Client: My antibody Fv covers a patch of helices and loops on a DUF4279 domain-containing protein from Micromonosporaceae, where glutamates sit among hydrophobic side chains.

The target: MNGETWARVSLRIVSPSLTIQEIDQLLSRTSSARQGNLWAVDLTADSAVALNEQLQIAKDYLQSKAGVLEEMTDSEVNLSIGWTPRSPQDGIVMDAEMIALMSRIRCYVLLDTYLD

The starting binder: VH: EVQLQQSGPELVQPGASVKISCKTSGYNFTTSGSHWVKQSHGKSLEWIGGIFNVLNKISYKQSFKDKATLTVDKSSSTAYMELNSLTSEDSAVYYCATTYKGYWGQGTLVTVSA VL: DILLTQSPAILSVSPGERVSFSCRASQSVASFLHWFQQRINGSPRLLIEYATSSASGIPSRFSGSGSGTDFTLTINSVESEDIADYYCQQKYGGTLTFGSGTKLEIK

Here is the predicted structure of the unmutated complex.
């Protein structure tokens, strides 16, 4: 049996002008990254939660912080999605509202697909 | 509609102080920031400083640290800049601008009479 | 401080010509460079943000390119309403810097 299905949706930020602690305060989450200038948080604690559910959790969080994220105008922001497809023809859905939100906050997607 | 409405022109004597207001509407002032920019007649734009309201983080260009004082009043969505110890070199148009989508006020002319 | 050098100081062109404005940064600002237009007696107006993205309501004749230290604003067919001063601006590393500006004149 190949490995279990899993997903990991993380928000990642690099800022030349904000400290990790300032970003923690702005986003009400504590960075788990060990690199000095990288702020990173897994938006769902349990990697066994289905990817589409994790994306909805990420959407709700990003919507709640959209005003602050938009104002981080010298930061690079990305949503990192690591996942294992459940079948050879599996996919990811991001609805139009999430796409518009990510455009508003200049958040790009890093998709990392693991095949067995 | 985003609006930044600055206070009117000032004619002042050397050595005086002036406080310029920038009343904002049409966006979330509390989660945004404000910047102040000087433009002397016929010259380029010069950043003075800014405030990121959520953090109460104030940054100044080094040359303006002893000249300008930036404050905000979150309850009225208004940013302020006070210029002290005015000289003829301070005569300029002063702009406020948002970090939110780069909106600018109409400018405030300050003239320091010789 | 990051210095932005704009060249030339004055561009004089005929209507319908293609014109390009240069902005060079003293160190990399990645893509965090923005272009503003200021007509006589007007406030600055954002044209291009993040080097290449047009601001809302900006005519398609305006475009931006570049990254790192070398940036270009282009008007592909100049119109009389484009008579203005043009500034580049960066906010990378905690402070804002403006270029000295390029004046566009129409012959």
């Amino acid at each position: 049996m190949n490995g279990e299905t899993w997903a990991r949706v993380s928000l990642r930020i690099v800022s030349p002008s904000l400290t990790i602690q300032e970003i923690d305060q702005l986003l009400s989450r504590t960075s788990s990254a060990r690199q000095g200038n990288l702020w990173a948080v897994d938006l769902t604690a349990d990697s066994a939660v289905a990817l589409n559910e994790q994306l909805q959790i990420a959407k709700d969080y990003l919507q709640s912080k959209a005003g602050v994220l938009e104002e981080m105008t010298d930061s690079e922001v990305n949503l990192s999605i690591g996942w294992t497809p459940r079948s050879p023809q599996d996919g990811i859905v991001m609805d139009a509202e999430m796409i518009a939100l990510m455009s508003r906050i200049r958040c790009y997607v890093l998709l990392d697909t693991y095949l067995d | 509609e985003v609006q930044l409405q600055q206070s009117g022109p000032e004619l002042v004597q050397p050595g005086a102080s002036v406080k310029i207001s920038c009343k904002t509407s049409g966006y979330n002032f509390t989660t945004s920031g404000s910047h102040w920019v000087k433009q002397s007649h016929g010259k380029s734009l010069e950043w003075i400083g800014g405030i990121f309201n959520v953090l109460n983080k104030i940054s100044y260009k080094q040359s303006f640290k002893d000249k300008a004082t930036l404050t905000v009043d979150k309850s009225s969505s208004t940013a302020y800049m006070e210029l002290n110890s005015l000289t003829s070199e301070d005569s300029a148009v002063y702009y406020c601008a948002t970090t939110y989508k780069g909106y600018w006020g109409q400018g405030t002319l300050v003239t320091v009479s010789a | 401080d990051i210095l932005l050098t704009q060249s030339p100081a004055i561009l004089s062109v005929s209507p319908g010509e293609r014109v390009s404005f240069s902005c060079r940064a003293s160190q990399s600002v990645a893509s965090f460079l923005h272009w503003f237009q200021q007509r006589i007696n007007g406030s600055p107006r954002l044209l291009i943000e993040y080097a290449t993205s047009s601001a809302s309501g900006i005519p398609s004749r305006f475009s931006g390119s570049g990254s790192g230290t070398d940036f270009t604003l282009t008007i592909n067919s100049v119109e009389s309403e484009d008579i203005a001063d043009y500034y580049c601006q960066q906010k990378y590393g905690g402070t804002l810097t403006f270029g000295s500006g390029t004046k566009l004149e129409i012959k």

Consultant: Binder residues carry HC or LC, for heavy or light chain, and each chain is numbered sequentially. All structures and outcomes here are predictions, so experiments might disagree.

Client: The first trial pairs HC S32T and HC G102R. HC Ser32, in CDR-H1, hydrogen-bonds to target Glu71; HC Gly102, in CDR-H3, has no steady contact. Should affinity increase?

Consultant: No, a large decrease is expected. No reliable binding arrangement emerges, and this trial cannot separate the edits.

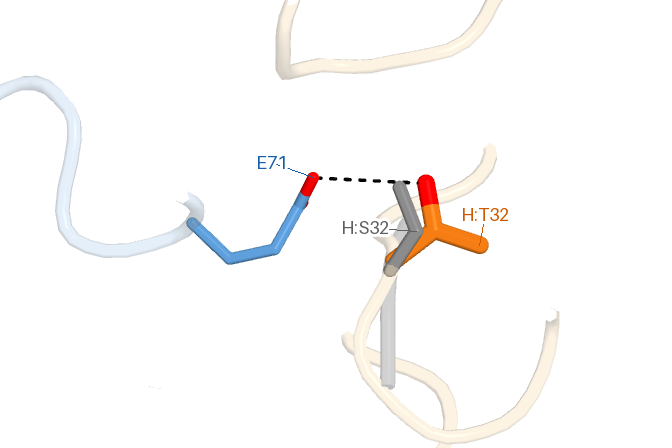
HC S32T beside target Glu71, with the old side chain gray, the new one orange and target residues blue. In every panel, a dashed line is a polar contact in that particular model; a bond that most other predictions lack is treated as absent in the text.

Client: Next come HC G33A, S34T and F52M. HC Gly33 grazes target Glu71, HC Ser34 has no steady contact, and HC Phe52, in CDR-H2, rests against target Leu26 and Glu71. The effect?

Consultant: Neutral, by the prediction, so the starting design stays. HC Met52 keeps both partners, and HC Ala33 meets target Glu71. The binder shifts, with HC His35 replacing HC Ser32 as that glutamate's hydrogen-bond partner. Gains and losses may cancel.

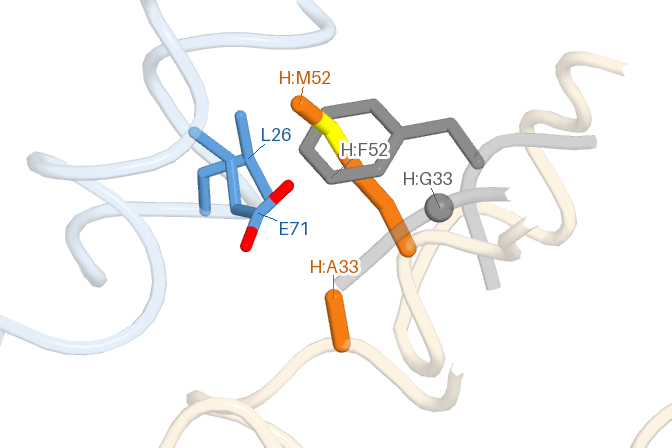
HC F52M and G33A with target Leu26 and Glu71.

Client: HC Thr99, in CDR-H3, hydrogen-bonds to target Glu71; LC Phe32, in CDR-L1, lies along target Thr73 through Glu76. What do HC T99S and LC F32D do to affinity?

Consultant: They sharply reduce predicted affinity, leaving no dependable complex. An aspartate near target Asp74 and Glu76 could be repelled, though neither edit is isolated.

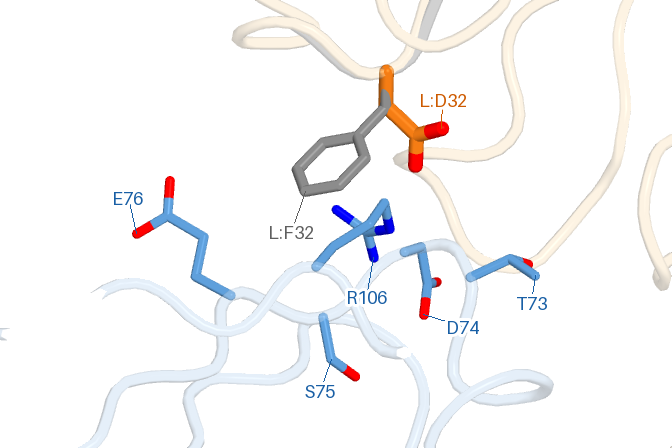
LC F32D on the earlier pose, with target Thr73 through Glu76 and Arg106.

Client: LC Tyr92, in CDR-L3, touches target Pro16. Would ordering LC Y92W give me a better binder?

Consultant: No, a worse one is predicted, and its placement is uncertain. The larger ring may fit poorly.

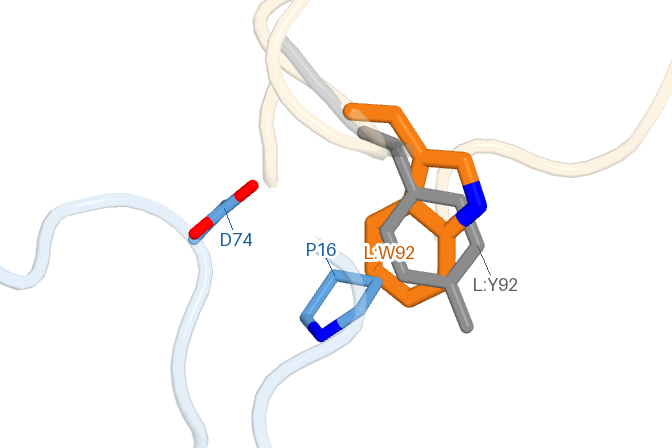
LC Y92W with target Pro16 and Asp74.

Client: How would HC G102R alone, at that position without steady contact, change the interaction?

Consultant: It would weaken predicted binding, though less than when paired with HC S32T. No clear complex emerges, and no lost contact at this position explains it; the loop may need glycine's flexibility.

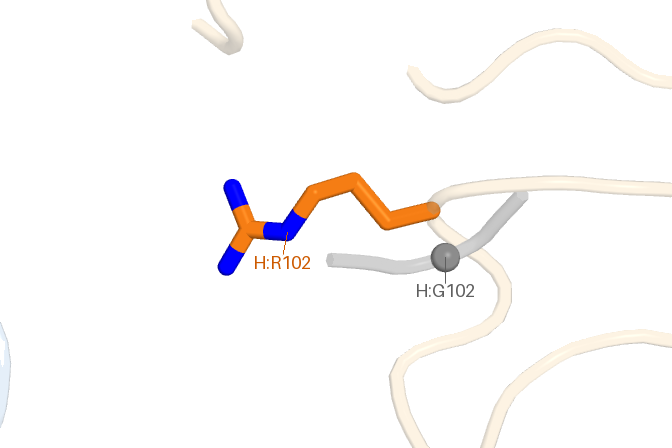
HC G102R on the earlier pose, with no target residue close enough to draw.

Client: HC Phe52 covers target Leu26 and Glu71, while LC Tyr50, in CDR-L2, hydrogen-bonds to target Arg106 and the backbone of Thr73. How do HC F52Y and LC Y50K change affinity?

Consultant: They probably lower it greatly, according to the prediction, which gives no trustworthy arrangement. Lysine could repel target Arg106, or the added hydroxyl could suit target Leu26 poorly.

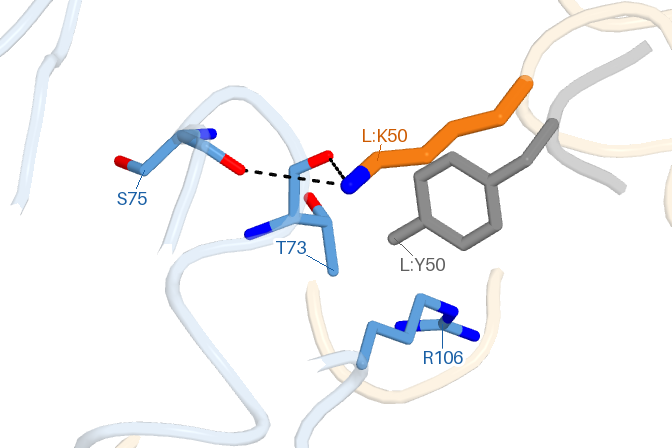
LC Y50K with target Thr73, Ser75 and Arg106.

Client: HC Lys101, in CDR-H3, just brushes target Glu70. Is HC K101L expected to increase affinity?

Consultant: No, a steep decrease is expected, and the binder finds no settled position. Positive charge near this acidic stretch may matter despite little direct contact.

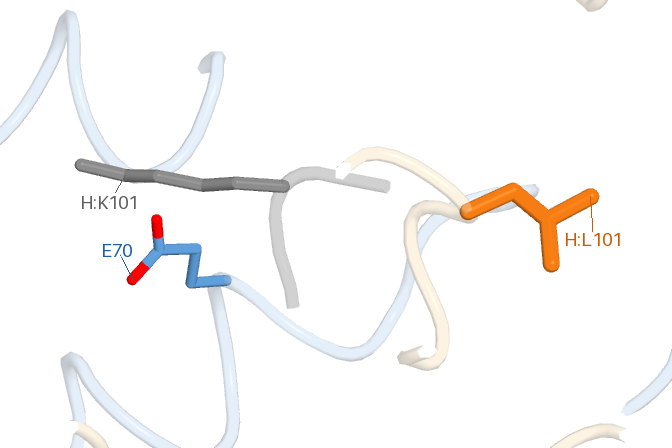
HC K101L on the earlier pose, with target Glu70.

Client: HC T99M replaces the threonine that hydrogen-bonds to target Glu71. What is its effect on binding?

Consultant: Strongly negative in the prediction, with no reliable placement. Methionine lacks the hydroxyl and may be too long for the space.

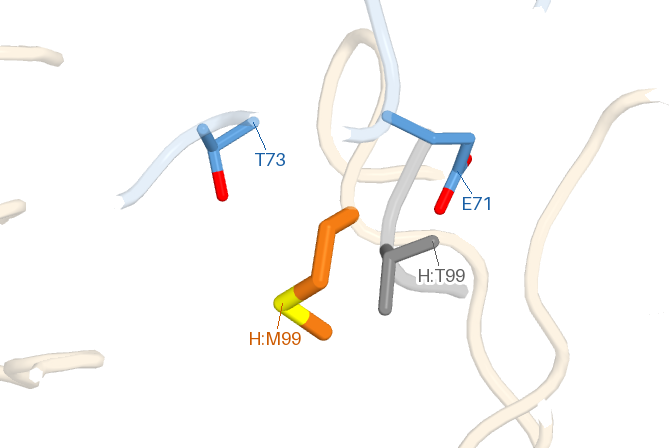
HC T99M with target Glu71 and Thr73.

Client: HC Thr31, in CDR-H1, touches target Val68, and HC Val54, in CDR-H2, touches target Leu26. What do HC T31D and V54A do to affinity?

Consultant: They raise predicted affinity, and both enter the best design so far. HC Asp31 forms a salt bridge with target Lys65 and a backbone hydrogen bond with Val68, while the HC Ala54 backbone bonds to target Gln25. The binder shifts, and HC His35 takes over from HC Ser32 at target Glu71. The charge pair plausibly helps, though either edit could contribute.

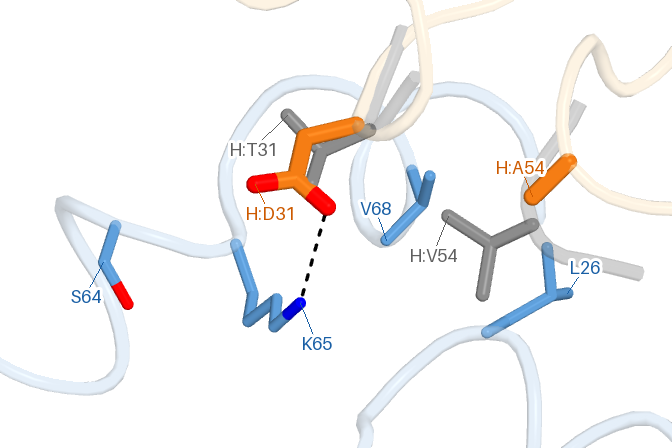
HC T31D and V54A, with the old binder laid onto the new pose, beside target Leu26, Ser64, Lys65 and Val68.

Client: HC Gly33 still only grazes target Glu71. Would ordering HC G33A give me a better binder than I have now?

Consultant: Yes, a better one is predicted, so the edit is kept. HC Ala33 presses against target Glu71, HC Phe52 reaches target Val68, and HC Thr99 moves its hydrogen bond to the target Gly67 backbone. The methyl probably fills a small gap.

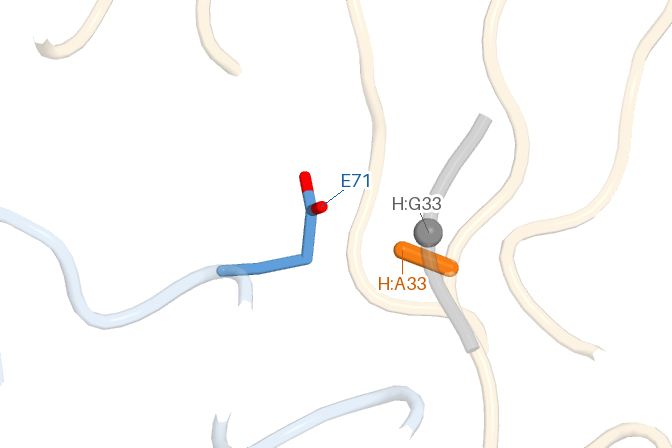
HC G33A with target Glu71.

Client: HC Asp31 pairs with target Lys65. In CDR-L3, LC Lys91 forms salt bridges with target Glu70 and Glu71, and LC Gly94 skims target Thr73. How would HC D31N with LC K91R and G94Q change the interaction?

Consultant: They would weaken it, by the prediction. LC Arg91 keeps both bridges, and LC Gln94 hydrogen-bonds to target Asp74. HC Asn31 bonds to target Lys65 but carries no charge, a loss that may outweigh the added hydrogen bonds, although the edits are not separated.

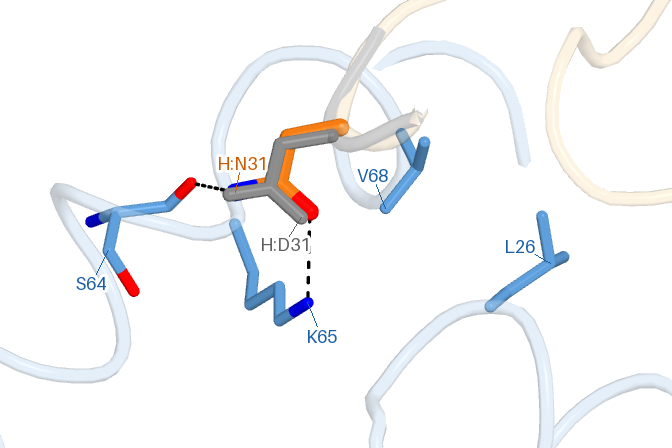
HC D31N with target Leu26, Ser64, Lys65 and Val68.

Client: How does HC D31G alone, replacing that partner of target Lys65, change affinity?

Consultant: It probably lowers it, as modelled. HC Gly31 hardly reaches target Gly67 and Val68, the bridge to Lys65 is gone, and LC Lys91 loses its bridge to target Glu70. This suggests that the aspartate itself contributes.

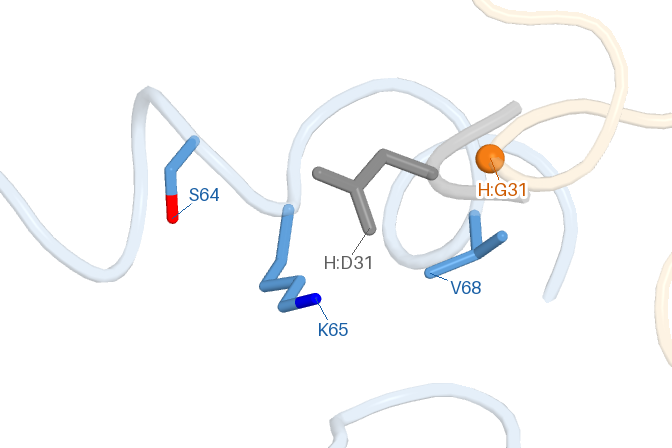
HC D31G with target Ser64, Lys65 and Val68.

Client: HC Ser32 now brushes target Gly67 and Val68, HC Ala33 meets target Glu71, and LC Phe32 lies against target Arg104 and Arg106. Are HC S32V, HC A33H and LC F32Y expected to increase affinity?

Consultant: No, a decrease is expected. HC Val32 touches target Glu71, HC His33 hydrogen-bonds to it, and LC Tyr32 bonds to the target Ser103 backbone. But HC Asp31 loses its salt bridge and HC His35 its hydrogen bond, so the added bulk may displace more valuable contacts.

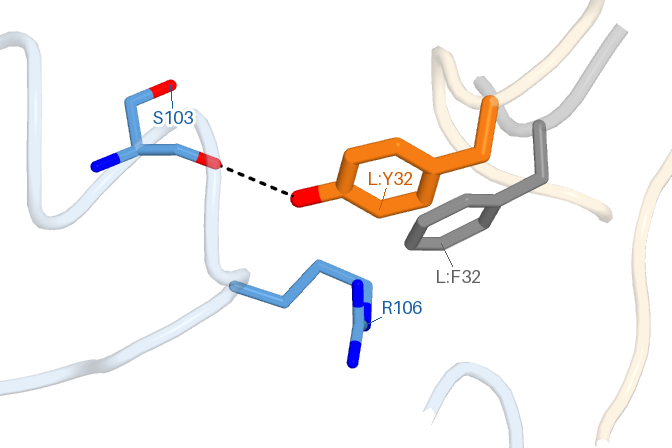
LC F32Y, with the old binder laid onto the new pose, beside target Ser103 and Arg106.

Client: HC D31E and LC F32V alter the partners of target Lys65 and of those two arginines. What is the effect?

Consultant: Very negative for predicted binding. HC Glu31 keeps the salt bridge, but LC Val32 touches only target Arg106, and LC Lys91 loses its bridge to target Glu70. Aromatic rings stack well against arginine, so losing the ring may hurt; glutamate's extra length could too.

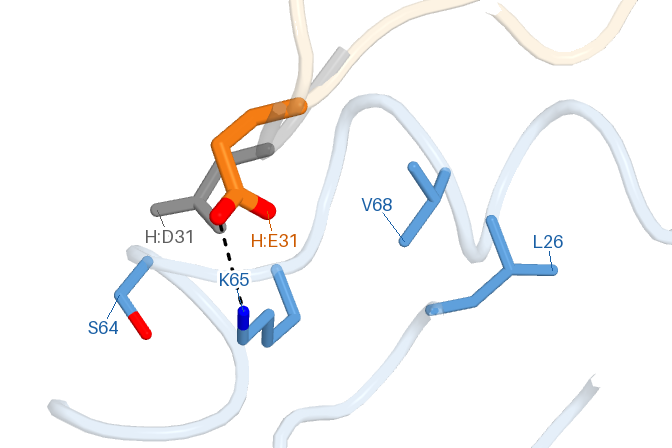
HC D31E with target Leu26, Ser64, Lys65 and Val68.

Client: HC Ala33 and Phe52 both touch target Glu71, the latter also Leu26 and Val68. LC Tyr50 now hydrogen-bonds to target Glu70 and leans on Arg104. What do HC A33D, HC F52P and LC Y50F do to affinity?

Consultant: They greatly reduce computed affinity, and no credible complex remains. Any of them could be responsible: aspartate faces a like charge, proline removes a broad aromatic surface, and phenylalanine lacks tyrosine's hydroxyl.

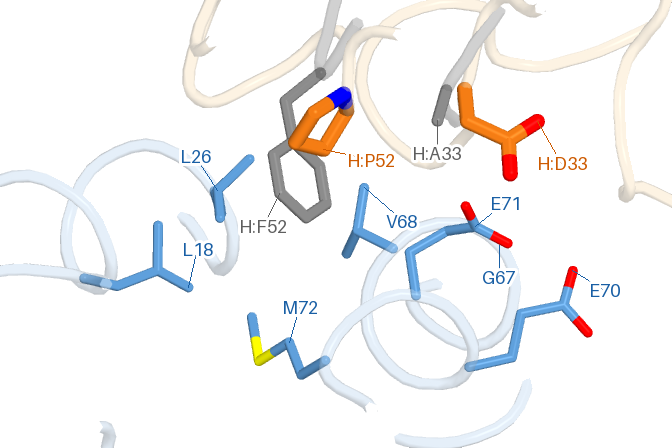
HC F52P and A33D on the earlier pose, with target residues including Leu26, Val68 and Glu71.

Client: HC Thr99 bonds to the target Gly67 backbone and touches Glu71. Would ordering HC T99A give me a better binder?

Consultant: No, an equivalent one is predicted, so threonine stays. HC Ala99 still touches target Glu71, while CDR-L3 gains a bond to target Thr73 and loses those to Glu70 and Arg106. The hydroxyl seems dispensable here, suggesting that methionine's earlier problem is size.

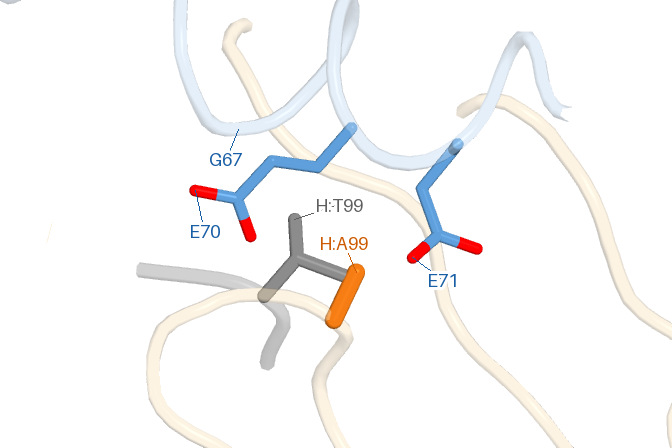
HC T99A with target Gly67, Glu70 and Glu71.

Client: HC Leu55, in CDR-H2, nestles against target Glu22, Gln25 and Leu26. How would HC L55K change the interaction?

Consultant: It would weaken the modelled interaction severely, leaving the placement uncertain. Despite the nearby glutamate, this helix face appears to prefer leucine's hydrophobic bulk to a charge.

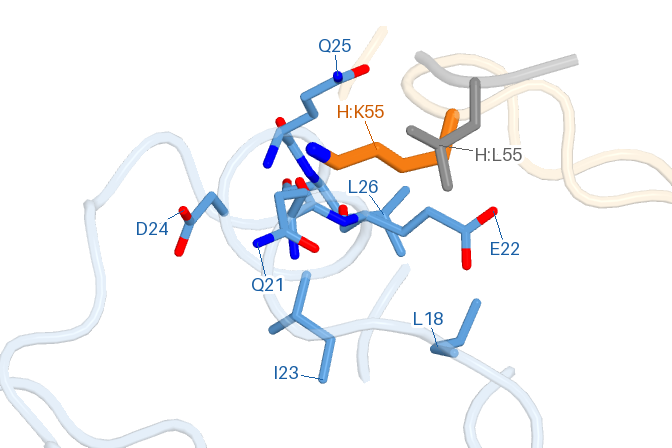
HC L55K on the earlier pose, with target Leu18 and Gln21 through Leu26.

Client: HC Ser32 brushes target Gly67 and Val68, LC Ala30 in CDR-L1 has no steady contact, and LC Gly94 skims target Thr73. How do HC S32T, LC A30S and LC G94T change affinity?

Consultant: They probably raise it, by the prediction, and all three are kept. Both threonines touch the target only lightly, and LC Ser30 has no steady partner, so their own contacts do not explain the gain. Elsewhere, HC Asp31 regains its backbone bond to target Val68, HC His35 settles against target Glu71, and HC Thr99 bonds to that glutamate again. The loops may be subtly repositioned.

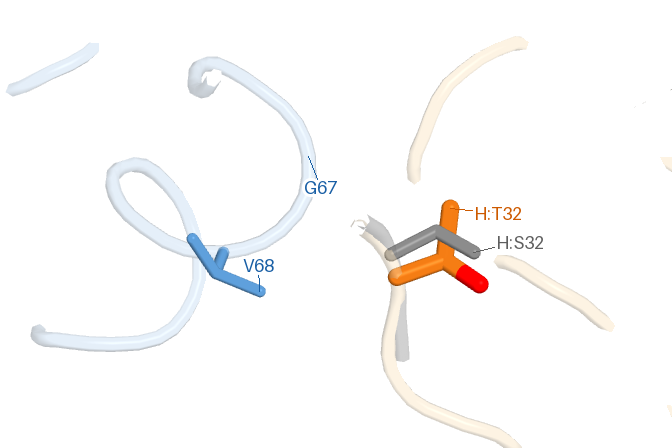
HC S32T with target Gly67 and Val68.

Client: Which design is best overall?

Consultant: This last one, which is predicted to bind far better than the start. It carries HC T31D, S32T, G33A and V54A, with LC A30S and G94T.

Its sequence: VH: EVQLQQSGPELVQPGASVKISCKTSGYNFTDTASHWVKQSHGKSLEWIGGIFNALNKISYKQSFKDKATLTVDKSSSTAYMELNSLTSEDSAVYYCATTYKGYWGQGTLVTVSA VL: DILLTQSPAILSVSPGERVSFSCRASQSVSSFLHWFQQRINGSPRLLIEYATSSASGIPSRFSGSGSGTDFTLTINSVESEDIADYYCQQKYGTTLTFGSGTKLEIK

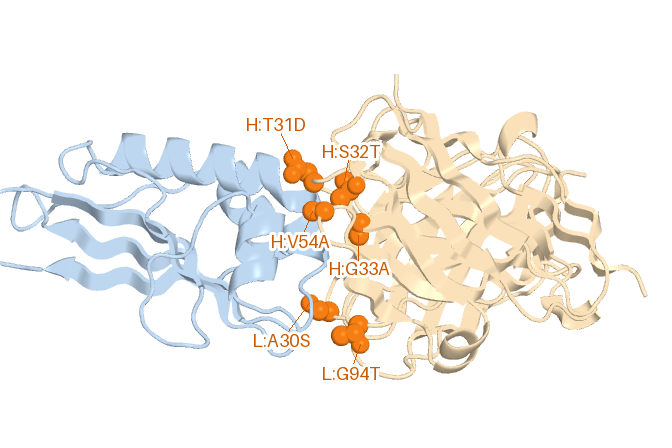
The whole final complex, with the target pale blue, the binder pale orange and side chains that differ from the start as orange spheres.

Client: What does this target want from a binder?

Consultant: The predictions favor surrounding target Glu71 with hydrogen bonds from HC His35 and Thr99, positive charge from LC Lys91, and the small methyl of HC Ala33. HC position 99 also tolerates alanine. Further out, they favor complementary charges: HC Asp31 for target Lys65, and HC Lys57 for target Glu22.

They also favor hydrophobic HC Phe52 and Leu55 over target Leu26, HC Tyr100 against target Ala66, Gly67 and Glu70, and aromatic LC Phe32, Tyr50 and Tyr92 along target Arg104 and Arg106.

They argue against removing the charge at HC position 31 or 101, and against lysine at HC 55, methionine at HC 99, arginine at HC 102 or tryptophan at LC 92. Extra hydrogen bonds appear to be a poor trade for the salt bridge to target Lys65.